# Side-chain swaps in a minibinder against a DUF2478 domain-containing protein

The target is a DUF2478 domain-containing protein from a Bacteroidota bacterium.

Target sequence: MSNAAQQQNIFLITGTIQGGKTSYLIELAELLRKRGLSVGGFLAPGTFESGERSGFKLKNILSGVEIPMASTKETAGWFKYRRFWFNPDAFIQGMEWIRKIMPDEPQVVVIDEVGPMELEGSGWSEILEFLSSTSVPVQLWSVREKLIEEVIQRWDIPDSRIIQIDEVEVNQAARKIAESLV

Starting minibinder: SEEEAQERIIAYYRALLIALRRRAREEGEEVDERAEERLRRFFSPFLSPARREELEQPLEVDEGEEPPEALRELSGLLHAEGFLDFLRLRR

The two are predicted to dock like this:
């Protein structure tokens, strides 16, 4: 019985350079799109005040729409997690964005970022569970280097699917991902 | 304050739990324990350990009770009906 081979390719984008993962993902998504691949999902670009991170936004990779997601400054109606106050509407909008692109059958979905909330079964976890039930062939997750081993173990990610941004040039990553779709 | 923020989160959780259970009853369905677990997990990272324990305990709520004011405050931020459908993994 032959259906057991149908599984999604999850690639982990990781590295030591703060802020470099999102910039890498932006360029990677552009390169994949130039190769004719349909790319959806979201990015988490940082915001800065006086050279220090003040929060981050959630950016729809397809439409470019941005929603404030996290701030170091206390914000009414937002929920504190560690040093940030989080906008709950950003989580809901990110979930809706993923649901709404499924009829377009994207080949690549980007989740920026899989981290401590997701390892605890919260944050984006419901999106990850939803995507596991779809036919999306490729997912790209950004993951902090300190969490990479836990994420690998939690989701059983093969070593061949780990992309270290410090060691793999972005064009090489784009080729590897595109080849996984053949 | 942090204490006020914790109270608001608990109020939001309870309001959405009531909405989940009311919707299931209106549709003639049993309580969706997976959706309720997803709801708890959504709010869990924002709560202190003691408050997380409160969410793990069974709650008895009157399904016919008017939604608390917290749900009205939340609706513009969370799009509550769409969020409930997502928790139930509809479509």

All structures and binding effects described here were computed, not observed in experiments.

## L77F

L77F left predicted binding essentially unchanged, so the starting design remained the running best. Binder L77, in helix 4, had only grazed target D89, and the phenylalanine found no lasting partner. The larger ring apparently had nothing to grip.

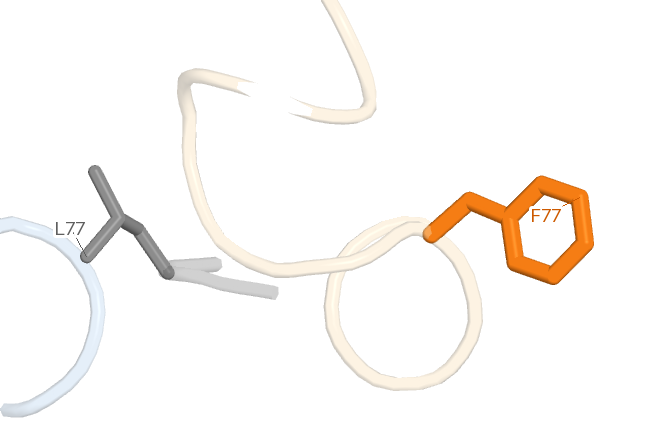
L77F, with the old binder laid onto the new pose and no target residue near enough to draw; close-ups show old side chains gray, new ones orange and target residues blue. Only one of the repeated predictions is pictured each time, with dashes for its possible hydrogen bonds; some don't hold up in repeat predictions, and the text doesn't count them.

## F46N/F83Y

F46N/F83Y ranked far lower than the running best, and the variant could not be placed reliably on the target. Binder F46, in helix 2, had nestled among target F79, Y81, F86, F91 and M117, while F83, in helix 5, lay against target I92. A small, polar asparagine seemed ill-suited to that largely aromatic cluster, although the tyrosine could also have contributed.

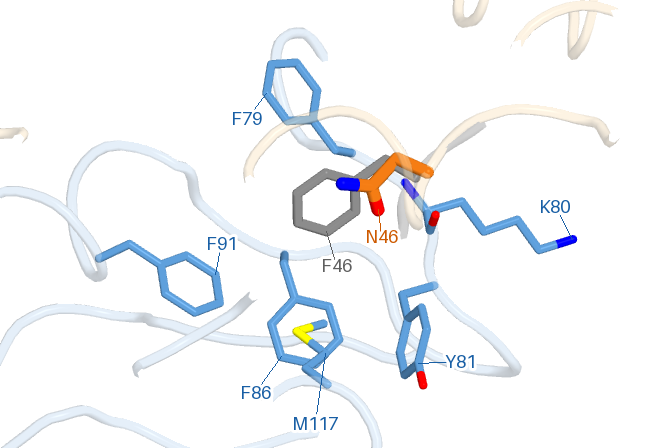
F46N, laid onto the earlier design's pose, with target F79, K80, Y81, F86, F91 and M117.

## F42Y

The F42Y variant was predicted to bind more weakly. Binder F42, in helix 2, had rested on target F91 and M95. Tyrosine kept F91, reached P88 and hydrogen-bonded to its backbone, but no longer met M95. The new bond may not have repaid the cost of fitting a hydroxyl into a greasy site.

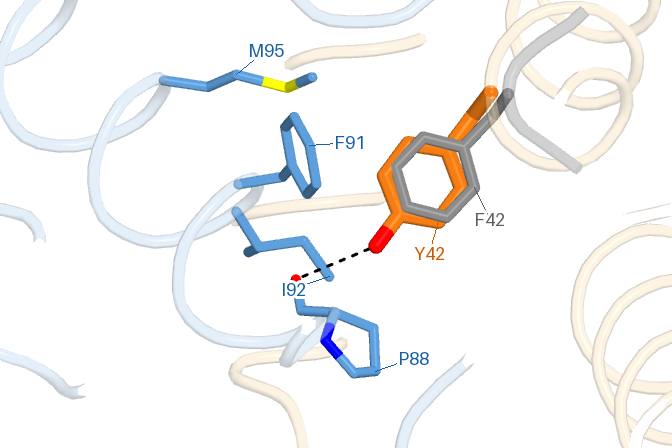
F42Y with target P88, F91, I92 and M95.

## F42D/F83Q

F42D/F83Q scored far below the running best, with no dependable binding arrangement. The swaps put a charge and a polar amide where binder rings had covered target F91, M95 and I92. Stripping water from such groups is costly, which could explain the result, but their separate effects were unresolved.

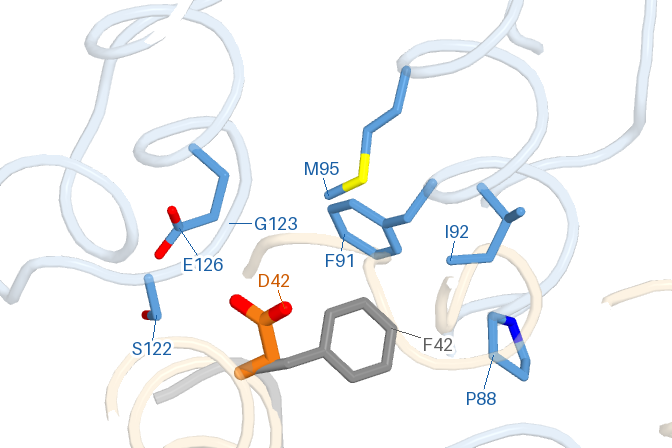
F42D, laid onto the earlier design's pose, with target P88, F91, I92, M95, S122, G123 and E126.

## F46L

Predicted binding was sharply reduced by F46L, and the binder's position became uncertain. Leucine is hydrophobic too, so greasiness alone appeared insufficient. The cluster around target F79, Y81 and F86 probably needed the size and flat face of phenylalanine.

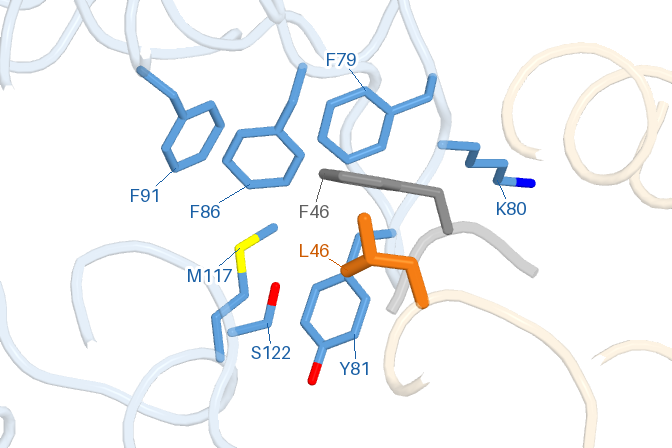
F46L with target F79, K80, Y81, F86, F91, M117 and S122.

## F42V

F42V was predicted to be strongly deleterious and yielded no trustworthy pose. Short, branched valine presumably could not span target F91 and M95 as the ring had. It is also less comfortable in a helix.

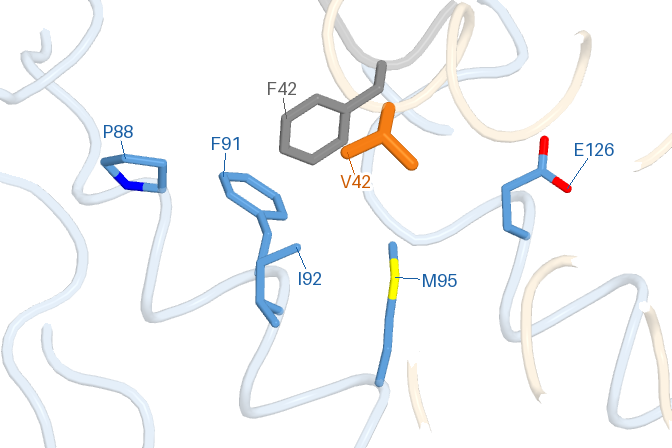
F42V with target P88, F91, I92, M95 and E126.

## L89I

L89I ranked level with the running best and was not kept. In the binder's tail, leucine had just brushed target E129, whereas isoleucine settled against target R99 and F130. Binder R41 gained a salt bridge to target E126 while binder R38 lost one to E129. The rearranged contacts brought no evident net benefit.

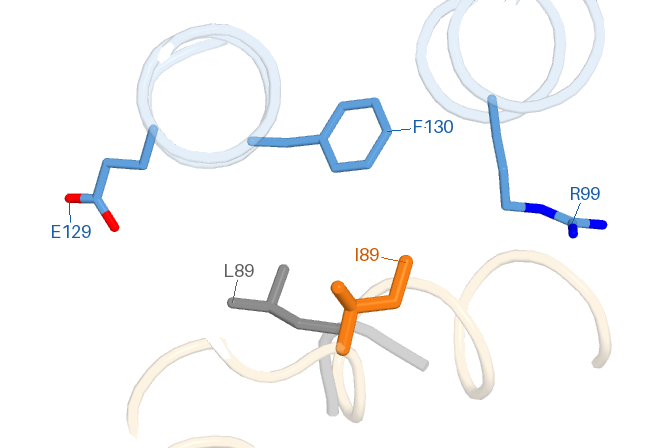
L89I with target R99, E129 and F130.

## L77R/F83M

L77R/F83M was predicted to be neutral. Binder R77 formed a hydrogen bond with target N87 and a salt bridge with D89, but binder H79 lost its hydrogen bond to target Q93. Methionine preserved the contact with target I92, suggesting that binder position 83 could manage with a non-aromatic hydrophobic side chain.

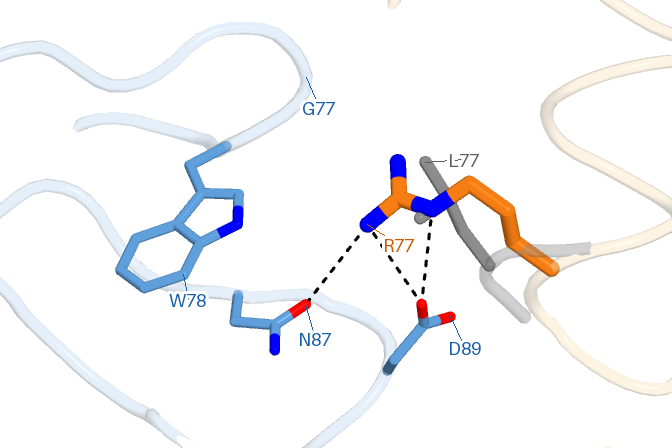
L77R with target G77, W78, N87 and D89.

## A5S/R90E

A5S/R90E improved predicted binding and became the running best. Binder S5, in helix 1, lightly touched target W78 and W85, where alanine had made no consistent contact. In the tail, position 90 traded a glancing contact with target R99 for one with S133.

The clearer changes lay elsewhere: binder R41 and R91 formed salt bridges with target E126, and R91 leaned against E129, although binder R38 lost its bridge to E129. These rearrangements may have helped, but neither swap was tested alone.

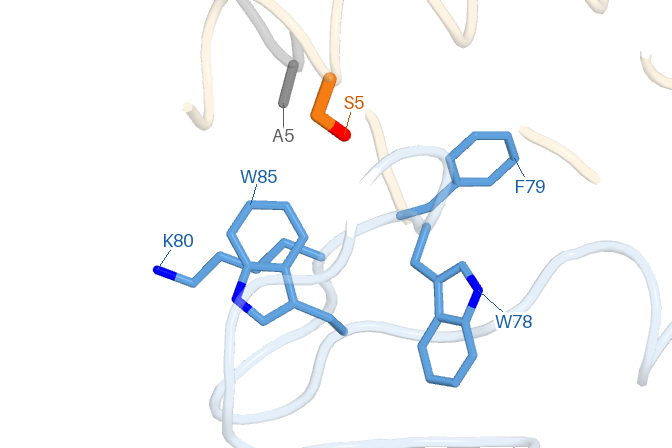
A5S with target W78, F79, K80 and W85.

## P45Q

P45Q ranked far below the new running best. Binder P45, in helix 2, had fitted against target Y81, M117 and S122. Glutamine kept S122 and hydrogen-bonded to the backbone of G123, but both it and neighboring binder F46 lost touch with Y81 and M117. The compact proline probably helped seat that important ring.

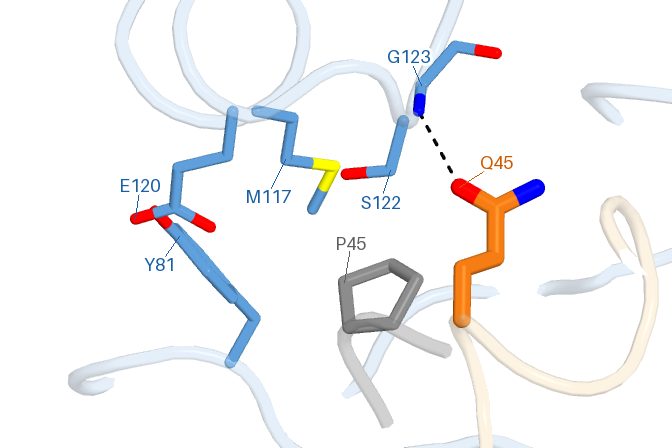
P45Q with target Y81, M117, E120, S122 and G123.

## E2W/L77N

With E2W/L77N, predicted binding was about the same, and neither swap was retained. Binder W2, in helix 1, lay along target K80, which glutamate had scarcely reached, and binder N77 hydrogen-bonded to target D89. As with the earlier swaps at position 77, changing this apparently peripheral site brought no gain.

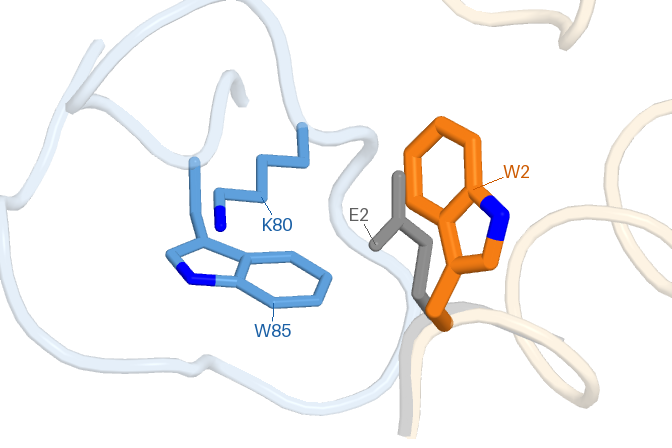
E2W with target K80 and W85.

## Y12P/H79D

Y12P/H79D was predicted to bind much more weakly. In helix 1, proline gave up the contact that binder Y12 had made with target F79, and may have distorted the helix. Binder H79, in a loop, had touched target I92 and hydrogen-bonded to D89 and Q93. Aspartate instead made a salt bridge with target R99 and a backbone hydrogen bond to E96.

The whole binder shifted, pulling its I9 and F43 off target F79 and its F42 off F91. Either swap could have driven this loss of hydrophobic contact.

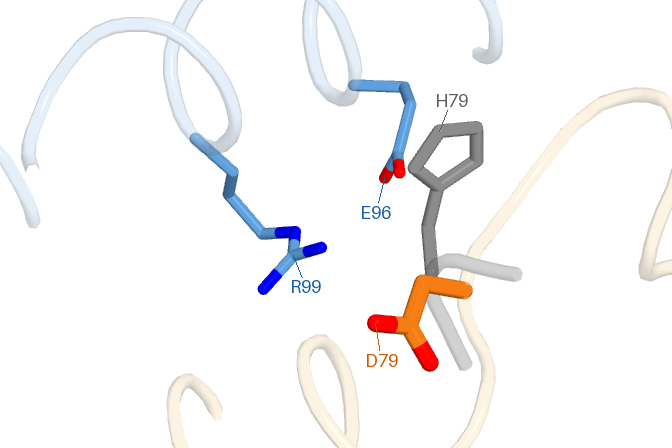
H79D, with the old binder laid onto the new pose, beside target E96 and R99.

## F43K

F43K scored far below the running best and left the binding mode unresolved. Binder F43, in helix 2, had joined I9, Y12 and F46 around target F79. Flexible, charged lysine was probably a poor replacement for one wall of that hydrophobic enclosure.

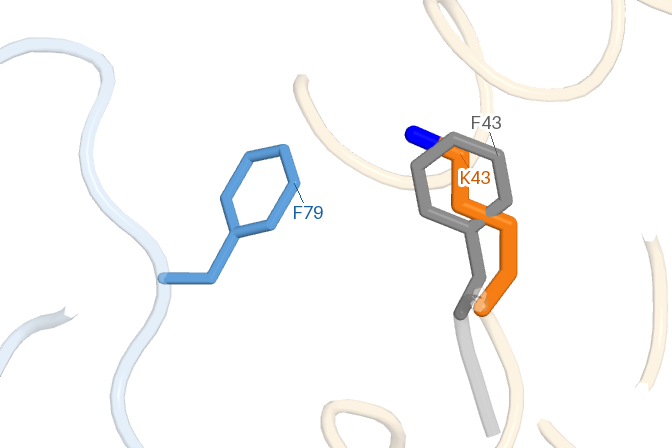
F43K, laid onto the earlier design's pose, with target F79.

## G82A/L89R

The G82A/L89R variant was predicted to bind more tightly and became the running best. In helix 5, glycine had only skimmed target E96 and R99, while alanine sat against both and against M95. Its methyl group may have filled a gap and steadied the helix.

Binder L89 had rested on target R99 and F130. Arginine kept F130, reached E129 and formed a salt bridge with E126, as binder R91 lost its own bridge there. Its long stem and positive tip seemed suited to this mixed aromatic and acidic surface, though the credit could not be divided between the swaps.

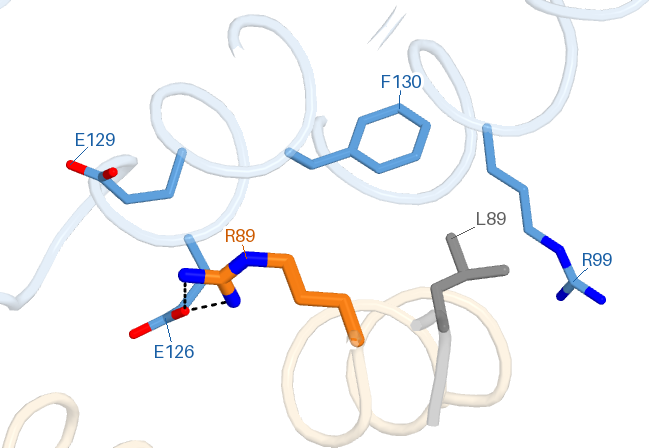
L89R with target R99, E126, E129 and F130.

## E2I/F42L

E2I/F42L greatly reduced predicted binding. In the running best, binder E2 had touched target W85 and formed a salt bridge with K80, whereas isoleucine merely grazed K80. Binder L42 kept target M95 but lost F91, G123 and a backbone hydrogen bond to S122. Losing the ring was a plausible cause, given F42V, but E2I may have added to the damage.

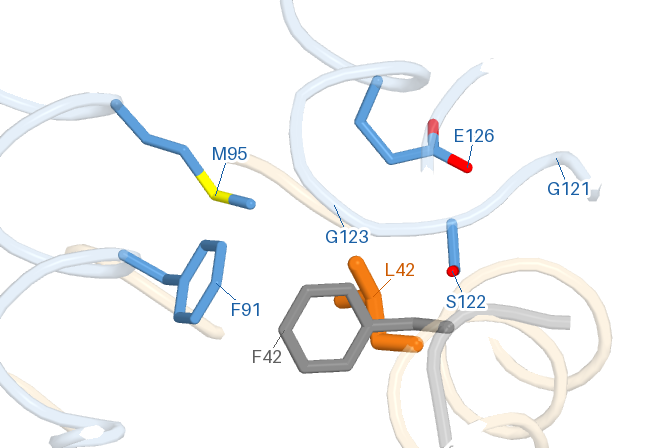
F42L with target F91, M95, G121, S122, G123 and E126.

## A80V

A80V ranked higher and became the running best. Binder A80, in helix 5, had touched target I92, yet valine made no persistent contact with the target. Instead the binder shifted: F42 moved from target G123 to P88, R41 replaced F42 in making a backbone hydrogen bond to target S122, and L77 reached target G77. The benefit was probably indirect, and the contacts alone did not explain it.

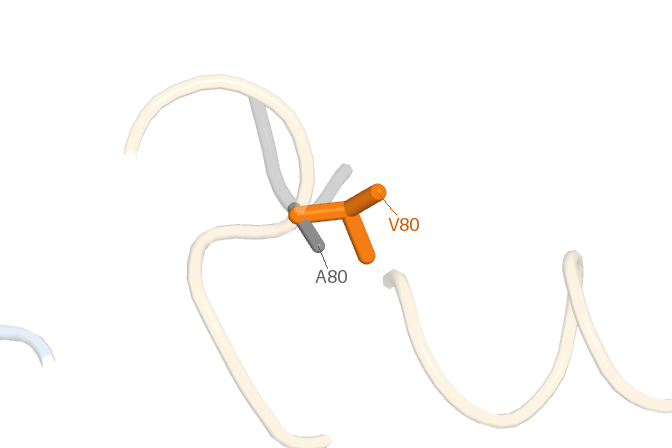
A80V, with the old binder laid onto the new pose and no target residue close enough to draw.

## The final design

The overall best design carried A5S/A80V/G82A/L89R/R90E. It ranked far higher than the start, and its interface was predicted with confidence.

Final minibinder: SEEESQERIIAYYRALLIALRRRAREEGEEVDERAEERLRRFFSPFLSPARREELEQPLEVDEGEEPPEALRELSGLLHVEAFLDFLRRER

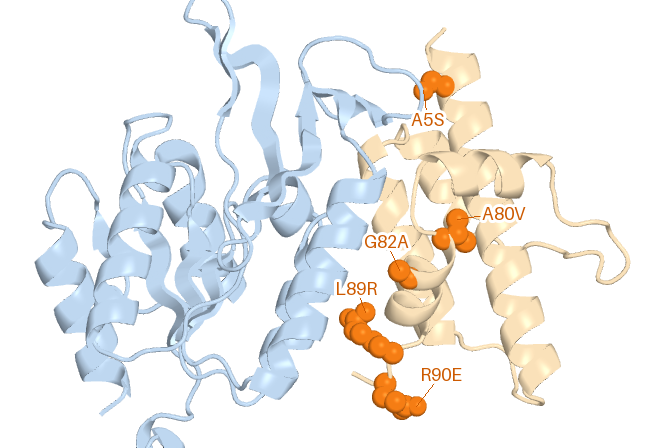
The final complex, with the target pale blue, the binder pale orange and side chains that differ from the start as orange spheres.

## What this target wants from a binder

The predictions favored a hydrophobic center built on binder helix 2: F46 against target F79, Y81, F86 and M117, F42 against P88 and F91, and compact P45 beside Y81 and M117. Binder F43, I9 and Y12 completed the cover over target F79.

Around that center, the best model placed hydrophobic binder L78 and F83 on target I92, and binder F86 on M95 and I127, with small A82 against E96. Binder H79 supplied hydrogen bonds to target D89 and Q93, while binder R38, R41 and R89 brought positive charge to the acidic E126/E129 patch. Valine was favored over alanine at binder position 80, whereas position 77 tolerated varied side chains.

The predictions argued against smaller or more polar replacements for binder F42, F43 and F46, even aliphatic ones at 42 and 46, and against glutamine at 45 or the Y12P/H79D pair. New hydrogen bonds and salt bridges did not make up for disturbing the hydrophobic center.